Q: The target is an archaeal protein containing a DOD-type homing endonuclease domain, and this sequence may be just one domain of it: MNTGRNEMLQWTLPEQERYIRGFVDGEGWPAYSRTRSRHGHHRPGYISSRAVFVSNTNRMLLESIRAMLNNLGIESRMYLDAKAGVRKSTVTSWKLTILGRDNLLRFRDKIGFSDLGKATTLKAVLDSYRKHGSESPRRSLW

The starting minibinder has 81 residues: SAKEYMEFFADLLSKADMTDSNKMKVNIIVYNLIEDMDLDPKFTKEEAKLDAKDIIKYAKPLFLDEKDYKEFAKELKKLVA

Backbone model:
Amino acid sequence: MNTGRNEMLQWTLPEQERYIRGFVDGEGWPAYSRTRSRHGHHRPGYISSRAVFVSNTNRMLLESIRAMLNNLGIESRMYLDAKAGVRKSTVTSWKLTILGRDNLLRFRDKIGFSDLGKATTLKAVLDSYRKHGSESPRRSLW
Amino acid sequence: SAKEYMEFFADLLSKADMTDSNKMKVNIIVYNLIEDMDLDPKFTKEEAKLDAKDIIKYAKPLFLDEKDYKEFAKELKKLVA
């Protein structure tokens, strides 16, 4: 029994928030990198990321985490990350991705990381959006 | 809106014949392009077109079905046109 996963979604929002916070400190990480183009400042083919990842081998538990994140207004997408018996993997694993400036801001504000290194990386991710300034309207995509 | 474009490409990739790992990789890069286009006032249209070209080249071997790749490339070219 996966510690009553259906029961977790019946918890109060503060209880879900506390559980997620503990879970992501152990199983989550922020990622920040920028792609450099061959024609300028970005390198083609390098995987660029402004993200928080959460991974686990228990798909149903991760689905429950995703549902609890949704309850907090934090969208995520689930992907199969590794398949048992392929390359060096001995166990199938799954990954949630949290992308997007507003989404990552909500994650920091409601969940965050207590680990200093992870919190510092998440700060760097969010600081990368400061170029627009707080008083400038967002531009249309042209 | 930028969010609508991000959701459009996420949905388009979700339907494609690709491994989940490859869907995730391409989705992250497309998100970054759309965010730079939306949020960086110094990011030019010419830079977006060059980045889109690089993304299309990067993504080609990650698609298992050429029809899906061609649709992705067409839509990404439209985004930066």
């Amino acid at each position: 029994m996966n510690t009553g996963r259906n029961e977790m979604l019946q918890w109060t929002l503060p209880e879900q928030e506390r559980y997620i916070r503990g879970f992501v400190d152990g199983e989550g990480w922020p990622a920040y990198s920028r792609t450099r183009s061959r024609h300028g400042h970005h390198r083609p083919g390098y995987i660029s990321s402004r993200a928080v990842f959460v991974s686990n081998t228990n798909r149903m538990l991760l689905e429950s985490i995703r549902a609890m994140l949704n309850n907090l207004g934090i969208e995520s997408r689930m992907y199969l990350d590794a398949k048992a018996g392929v390359r060096k993997s001995t166990v199938t694993s799954w990954k949630l991705t949290i992308l997007g400036r507003d989404n990552l801001l909500r994650f920091r504000d409601k969940i965050g990381f207590s680990d200093l290194g992870k919190a510092t990386t998440l700060k760097a991710v969010l600081d990368s959006y400061r170029k627009h300034g707080s008083e400038s309207p967002r531009r249309s995509l042209w | 809106s930028a969010k609508e474009y991000m959701e459009f490409f996420a949905d388009l990739l979700s339907k494609a014949d690709m491994t989940d790992s490859n869907k995730m990789k391409v989705n992250i890069i497309v998100y970054n392009l759309i965010e730079d286009m939306d949020l960086d006032p110094k990011f030019t249209k010419e830079e977006a077109k060059l980045d889109a070209k690089d993304i299309i080249k990067y993504a080609k071997p990650l698609f298992l079905d050429e029809k899906d790749y061609k649709e992705f490339a067409k839509e990404l070219k439209k985004l930066v046109a």

Where does it sit?

A: Its second helix lies across the target's strands and reaches nearby helices and loops, a surface mixing hydrophobic, polar and basic side chains. All structures and binding outcomes here are computed rather than measured.

Q: Does Glu35Phe weaken or strengthen the association?

A: It is predicted to weaken it greatly. Glu35, in the binder's second helix, forms a salt bridge with target Arg50 and hydrogen bonds to Tyr129 and the Arg101 backbone. Phenylalanine can make none of these bonds, which probably explains why no reliable complex emerges.

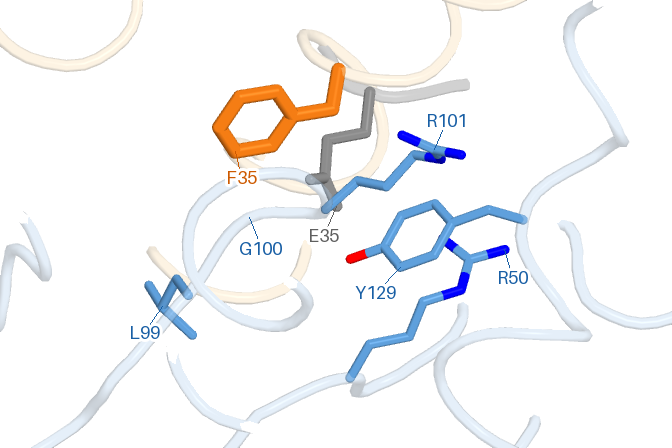
Glu35Phe, with the old side chain gray, the new one orange, and target Arg50, Arg101 and Tyr129 blue. The close-ups each come from a single predicted structure, whose polar contacts are dashed; the discussion ignores those that don't recur across predictions.

Q: Would Ser21Pro be a step backward?

A: Yes, predicted binding worsens. Ser21 only grazes target Leu80, but with proline the binder shifts and its neighboring Asp20 loses hold of target Tyr79 and Leu80. Proline's rigid backbone may disturb this part of the second helix.

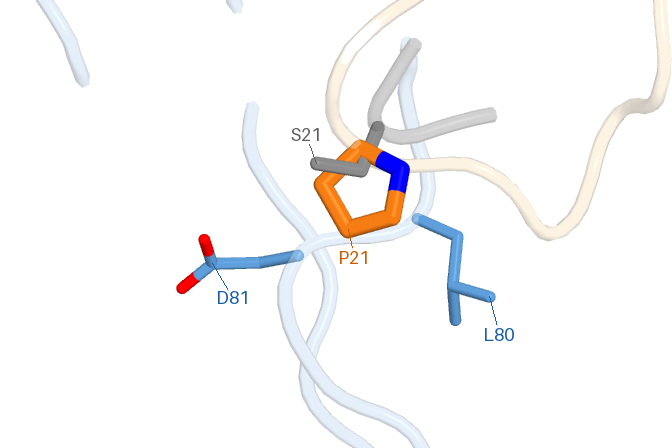
Ser21Pro beside target Leu80 and Asp81.

Q: Is Asp40Ser likely to hurt the interaction?

A: No, predicted binding stays about the same. Either residue in this binder loop just brushes target His132, so the acid seems dispensable, although the pose moves. The starting sequence remains the working design.

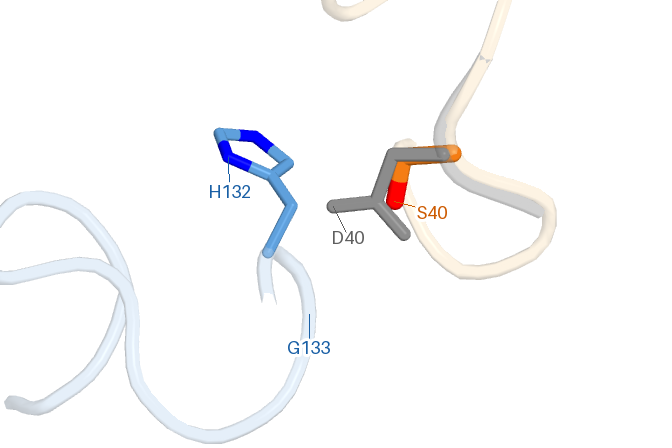
Asp40Ser near target His132 and Gly133, with the old binder overlaid on the new pose.

Q: Imagine the working design with only Met24Phe. How would its affinity compare?

A: Its expected affinity is far lower. Met24, in the second helix, nestles against target Tyr79, Lys95 and Thr97, whereas the phenylalanine design cannot be placed with confidence. A rigid ring may not fit where a flexible chain does.

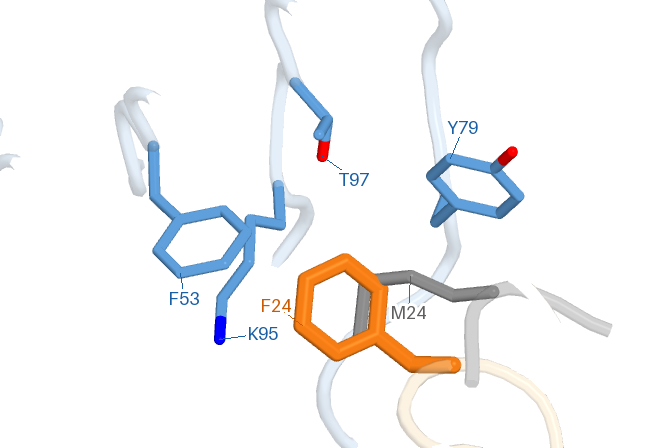
Met24Phe among target Phe53, Tyr79, Lys95 and Thr97.

Q: Does Met24His weaken or strengthen binding?

A: It weakens predicted binding sharply. Histidine keeps methionine's partners and adds target Phe53, so the contacts alone don't explain the loss. With both rings faring badly, the position appears to prefer a pliable, nonpolar chain.

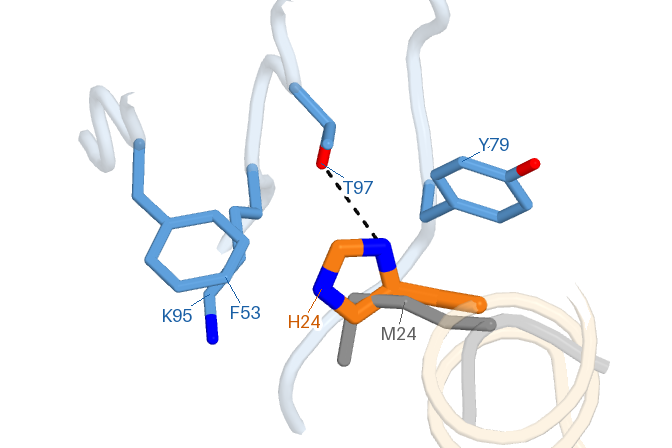
Met24His among target Phe53, Tyr79, Lys95 and Thr97.

Q: Would Ile28Arg set the binder back?

A: No, the prediction is more like standing still. Ile28, a helical turn beyond Met24, rests on target Ser49, Phe53 and Leu99. Arginine keeps those partners, perhaps through the hydrocarbon part of its long side chain.

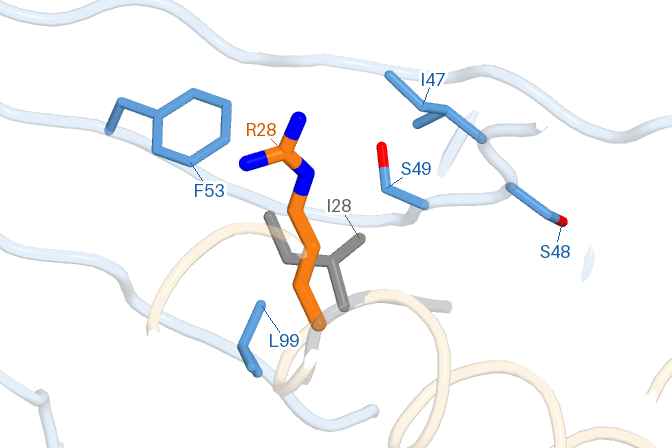
Ile28Arg facing target Ser49, Phe53 and Leu99.

Q: Is Ile28Met likely to hurt?

A: No, the modelled interaction is about as good. Methionine covers the same target residues, apparently an even trade between nonpolar chains, and the working design keeps isoleucine.

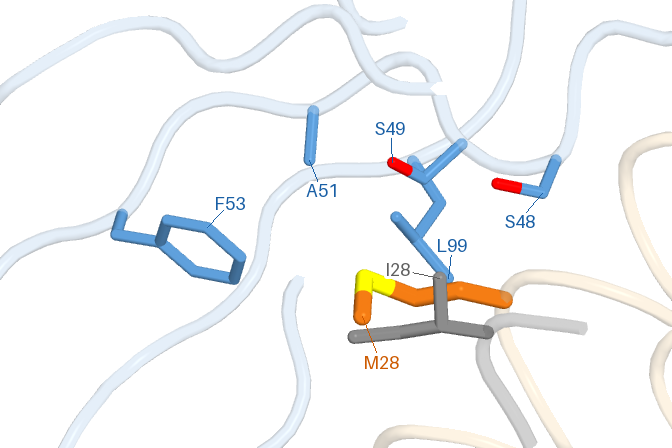
Ile28Met facing target Ser49, Phe53 and Leu99.

Q: Suppose the only substitution is Asp20Leu. What happens to affinity?

A: It is predicted to fall steeply, with no dependable bound arrangement. Asp20, early in the second helix, lies against target Tyr79 and Leu80 and hydrogen bonds to the Leu80 backbone. Leucine's side chain cannot supply that bond, which may anchor this end of the helix.

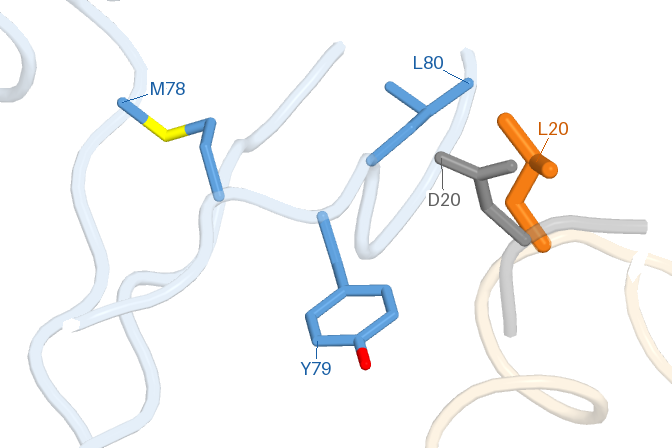
Asp20Leu beside target Met78, Tyr79 and Leu80.

Q: Does Ile28Phe loosen or tighten the association?

A: It is expected to loosen it. The ring still meets target Phe53 and Leu99 but trades Ser49 for Thr97. New polar contacts appear elsewhere, yet an aromatic side chain seems too bulky or rigid here.

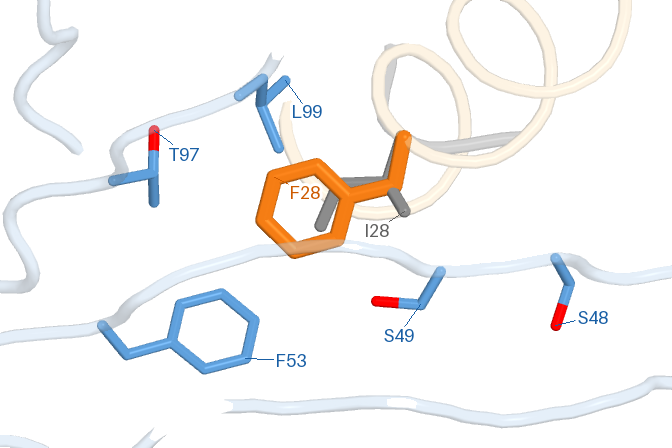
Ile28Phe with target Ser49, Phe53, Thr97 and Leu99.

Q: Would Ile28Gln be a step backward?

A: No, a predicted step forward. Glutamine stays against target Phe53 and Leu99 and turns the Ser49 contact into a hydrogen bond, while binder Leu50 gains target His41. An amide on a slender chain plausibly suits this partly polar patch. Gln28 enters the working design.

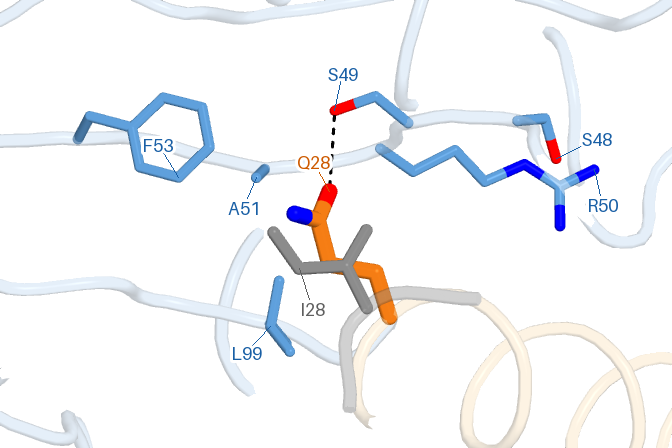
Ile28Gln facing target Ser49, Phe53 and Leu99.

Q: Is adding Asn32Asp likely to hurt the interaction?

A: No, it is predicted to stay much the same. In the working design, Asn32 on the second helix hydrogen bonds to target Ser48, including its backbone, and to Arg50. Aspartate keeps a bond to Ser48 and forms a salt bridge with Arg50 but loses the backbone bond, changes that may cancel. Asn32 stays.

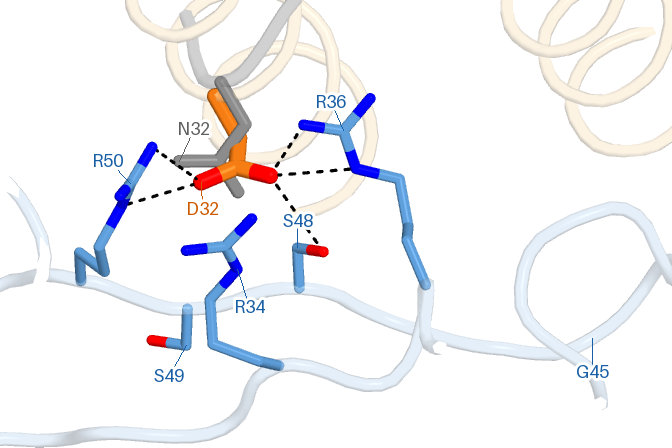
Asn32Asp near target Ser48 and Arg50.

Q: Picture the working design with Asn32Leu instead. How does its affinity compare?

A: Its computed affinity is lower. Leucine touches target Ser48, Ser49 and Arg50 but gives up the hydrogen bonds. Since aspartate is tolerated, polarity seems to be what this position needs.

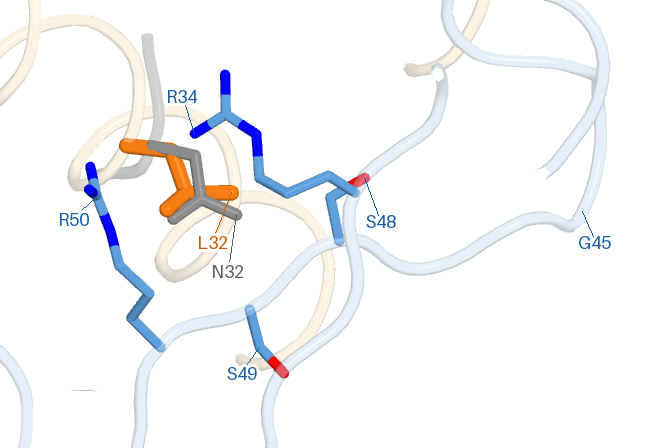
Asn32Leu near target Ser48, Ser49 and Arg50.

Q: Does Asp36Glu weaken or strengthen the association?

A: It weakens it in the prediction. Asp36, on the second helix, only skims target Arg50 in the working design, and glutamate makes a salt bridge there. However, the binder shifts: its Tyr5 and Met37 lose target Leu141, and Met37 also loses Trp142. The extra reach may cost more packing than the bridge repays.

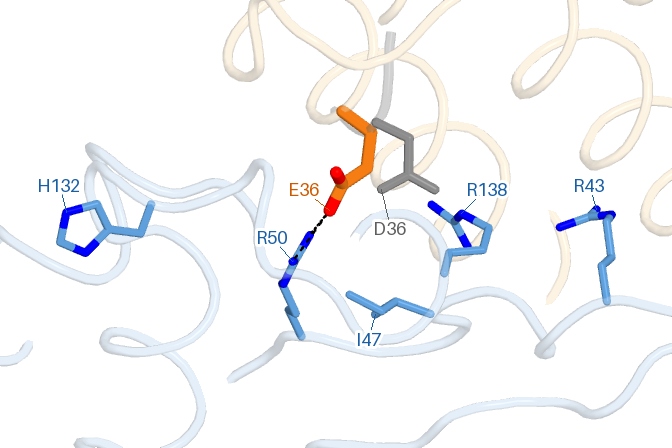
Asp36Glu with target Arg50 and Arg138.

Q: Would Asp51Leu be a setback?

A: Yes, modelled binding worsens greatly. Neither residue at this third-helix position has a lasting target contact in these designs, so the contacts offer no explanation.

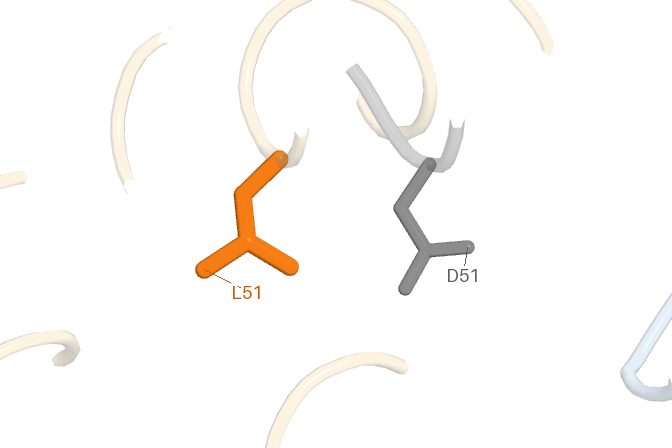
Asp51Leu, with the old binder overlaid on the new pose and no target residue near enough to draw.

Q: Is Lys57Glu likely to harm binding?

A: No, it is predicted to help. Lys57, on the third helix, has no consistent partner, whereas glutamate forms a salt bridge with target Arg38. The charge reversal probably suits this basic loop. Other changes may contribute: binder Ile29 gains target Ser48, and binder Glu7 is no longer near the like charge of target Glu75, though binder Asn32 loses its bond to target Arg50. Glu57 joins Gln28 in the working design.

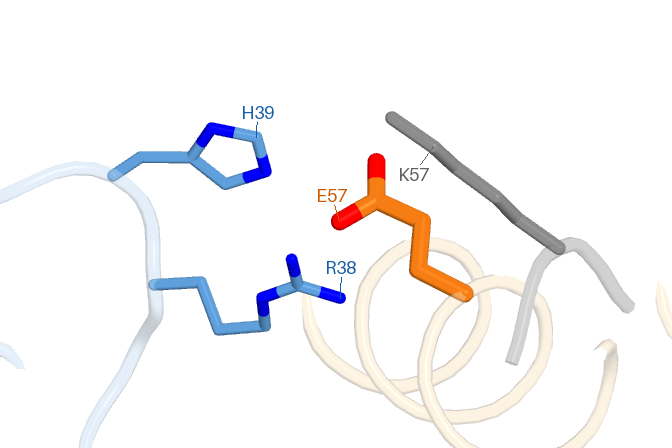
Lys57Glu beside target Arg38 and His39.

Q: Imagine that design with only Gln28Met. How would its affinity compare?

A: Expected affinity is roughly unchanged. Methionine keeps target Phe53 and Leu99 but loses Ser49, which suggests that the hydrogen bond is not essential, at least with Glu57 present. Gln28 is retained.

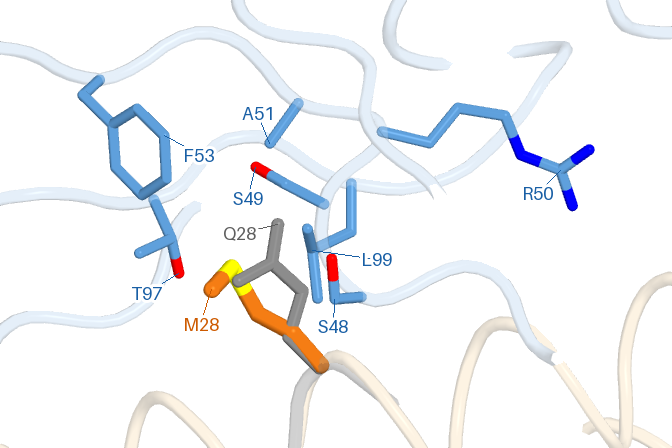
Gln28Met facing target Ser49, Phe53 and Leu99.

Q: Does Asp36Tyr weaken or strengthen binding?

A: It weakens predicted binding severely. Asp36 has a salt bridge with target Arg50 in the current working design. Tyrosine instead engages target Arg138, Leu141 and Trp142, the pose moves, and binder Asn32 loses target Ile47. Both larger residues tried here displace the binder, so a short acid seems to fit best.

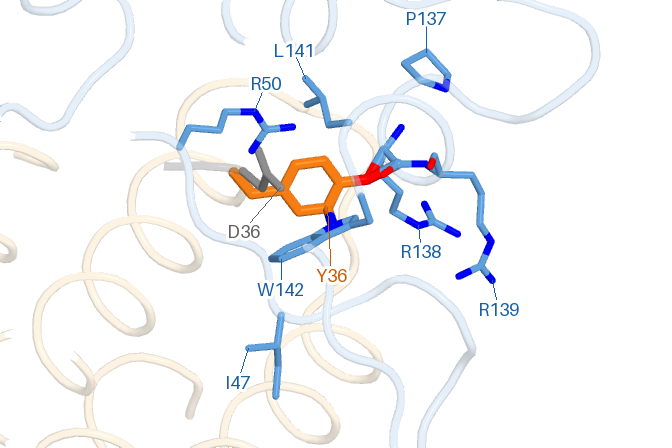
Asp36Tyr with target Arg50, Arg138, Leu141 and Trp142.

Q: Which design comes out best overall?

A: Ile28Gln/Lys57Glu, which has a confidently modelled interface and is predicted to bind far better than the start. Its sequence is: SAKEYMEFFADLLSKADMTDSNKMKVNQIVYNLIEDMDLDPKFTKEEAKLDAKDIIEYAKPLFLDEKDYKEFAKELKKLVA

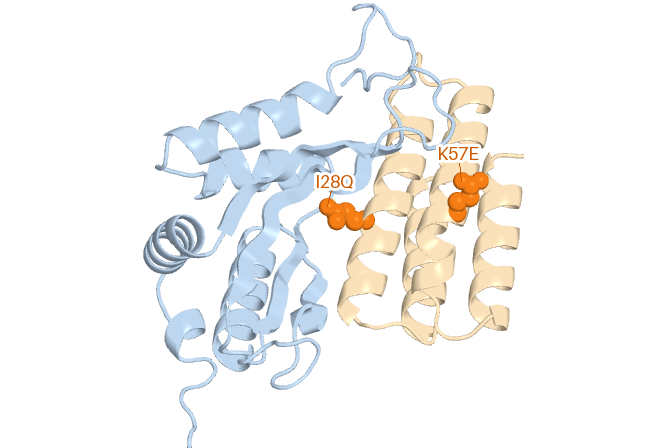
The whole final complex, with the target pale blue, the binder pale orange and the Ile28Gln/Lys57Glu side chains as orange spheres.

Q: What does this target want from a binder?

A: The predictions favor a second helix anchored by Asp20 at the target's Leu80 backbone, flexible Met24 against target Tyr79, Lys95 and Thr97, and Glu35 bonded to target Arg50, Arg101 and Tyr129. Binder position 28 accepts several nonaromatic chains, with glutamine ahead of isoleucine and methionine comparable to each in its own setting. Position 32 does best with asparagine or aspartate, and 36 with a short acid near target Arg50. On the third helix, they favor acids facing the basic loop: in the final complex, binder Asp51 pairs with target Arg43, and Glu57 with target Arg38.

They disfavor rings at binder positions 24, 28, 35 and 36, proline at 21, leucine at 20, 32 or 51, and even a longer acid at 36.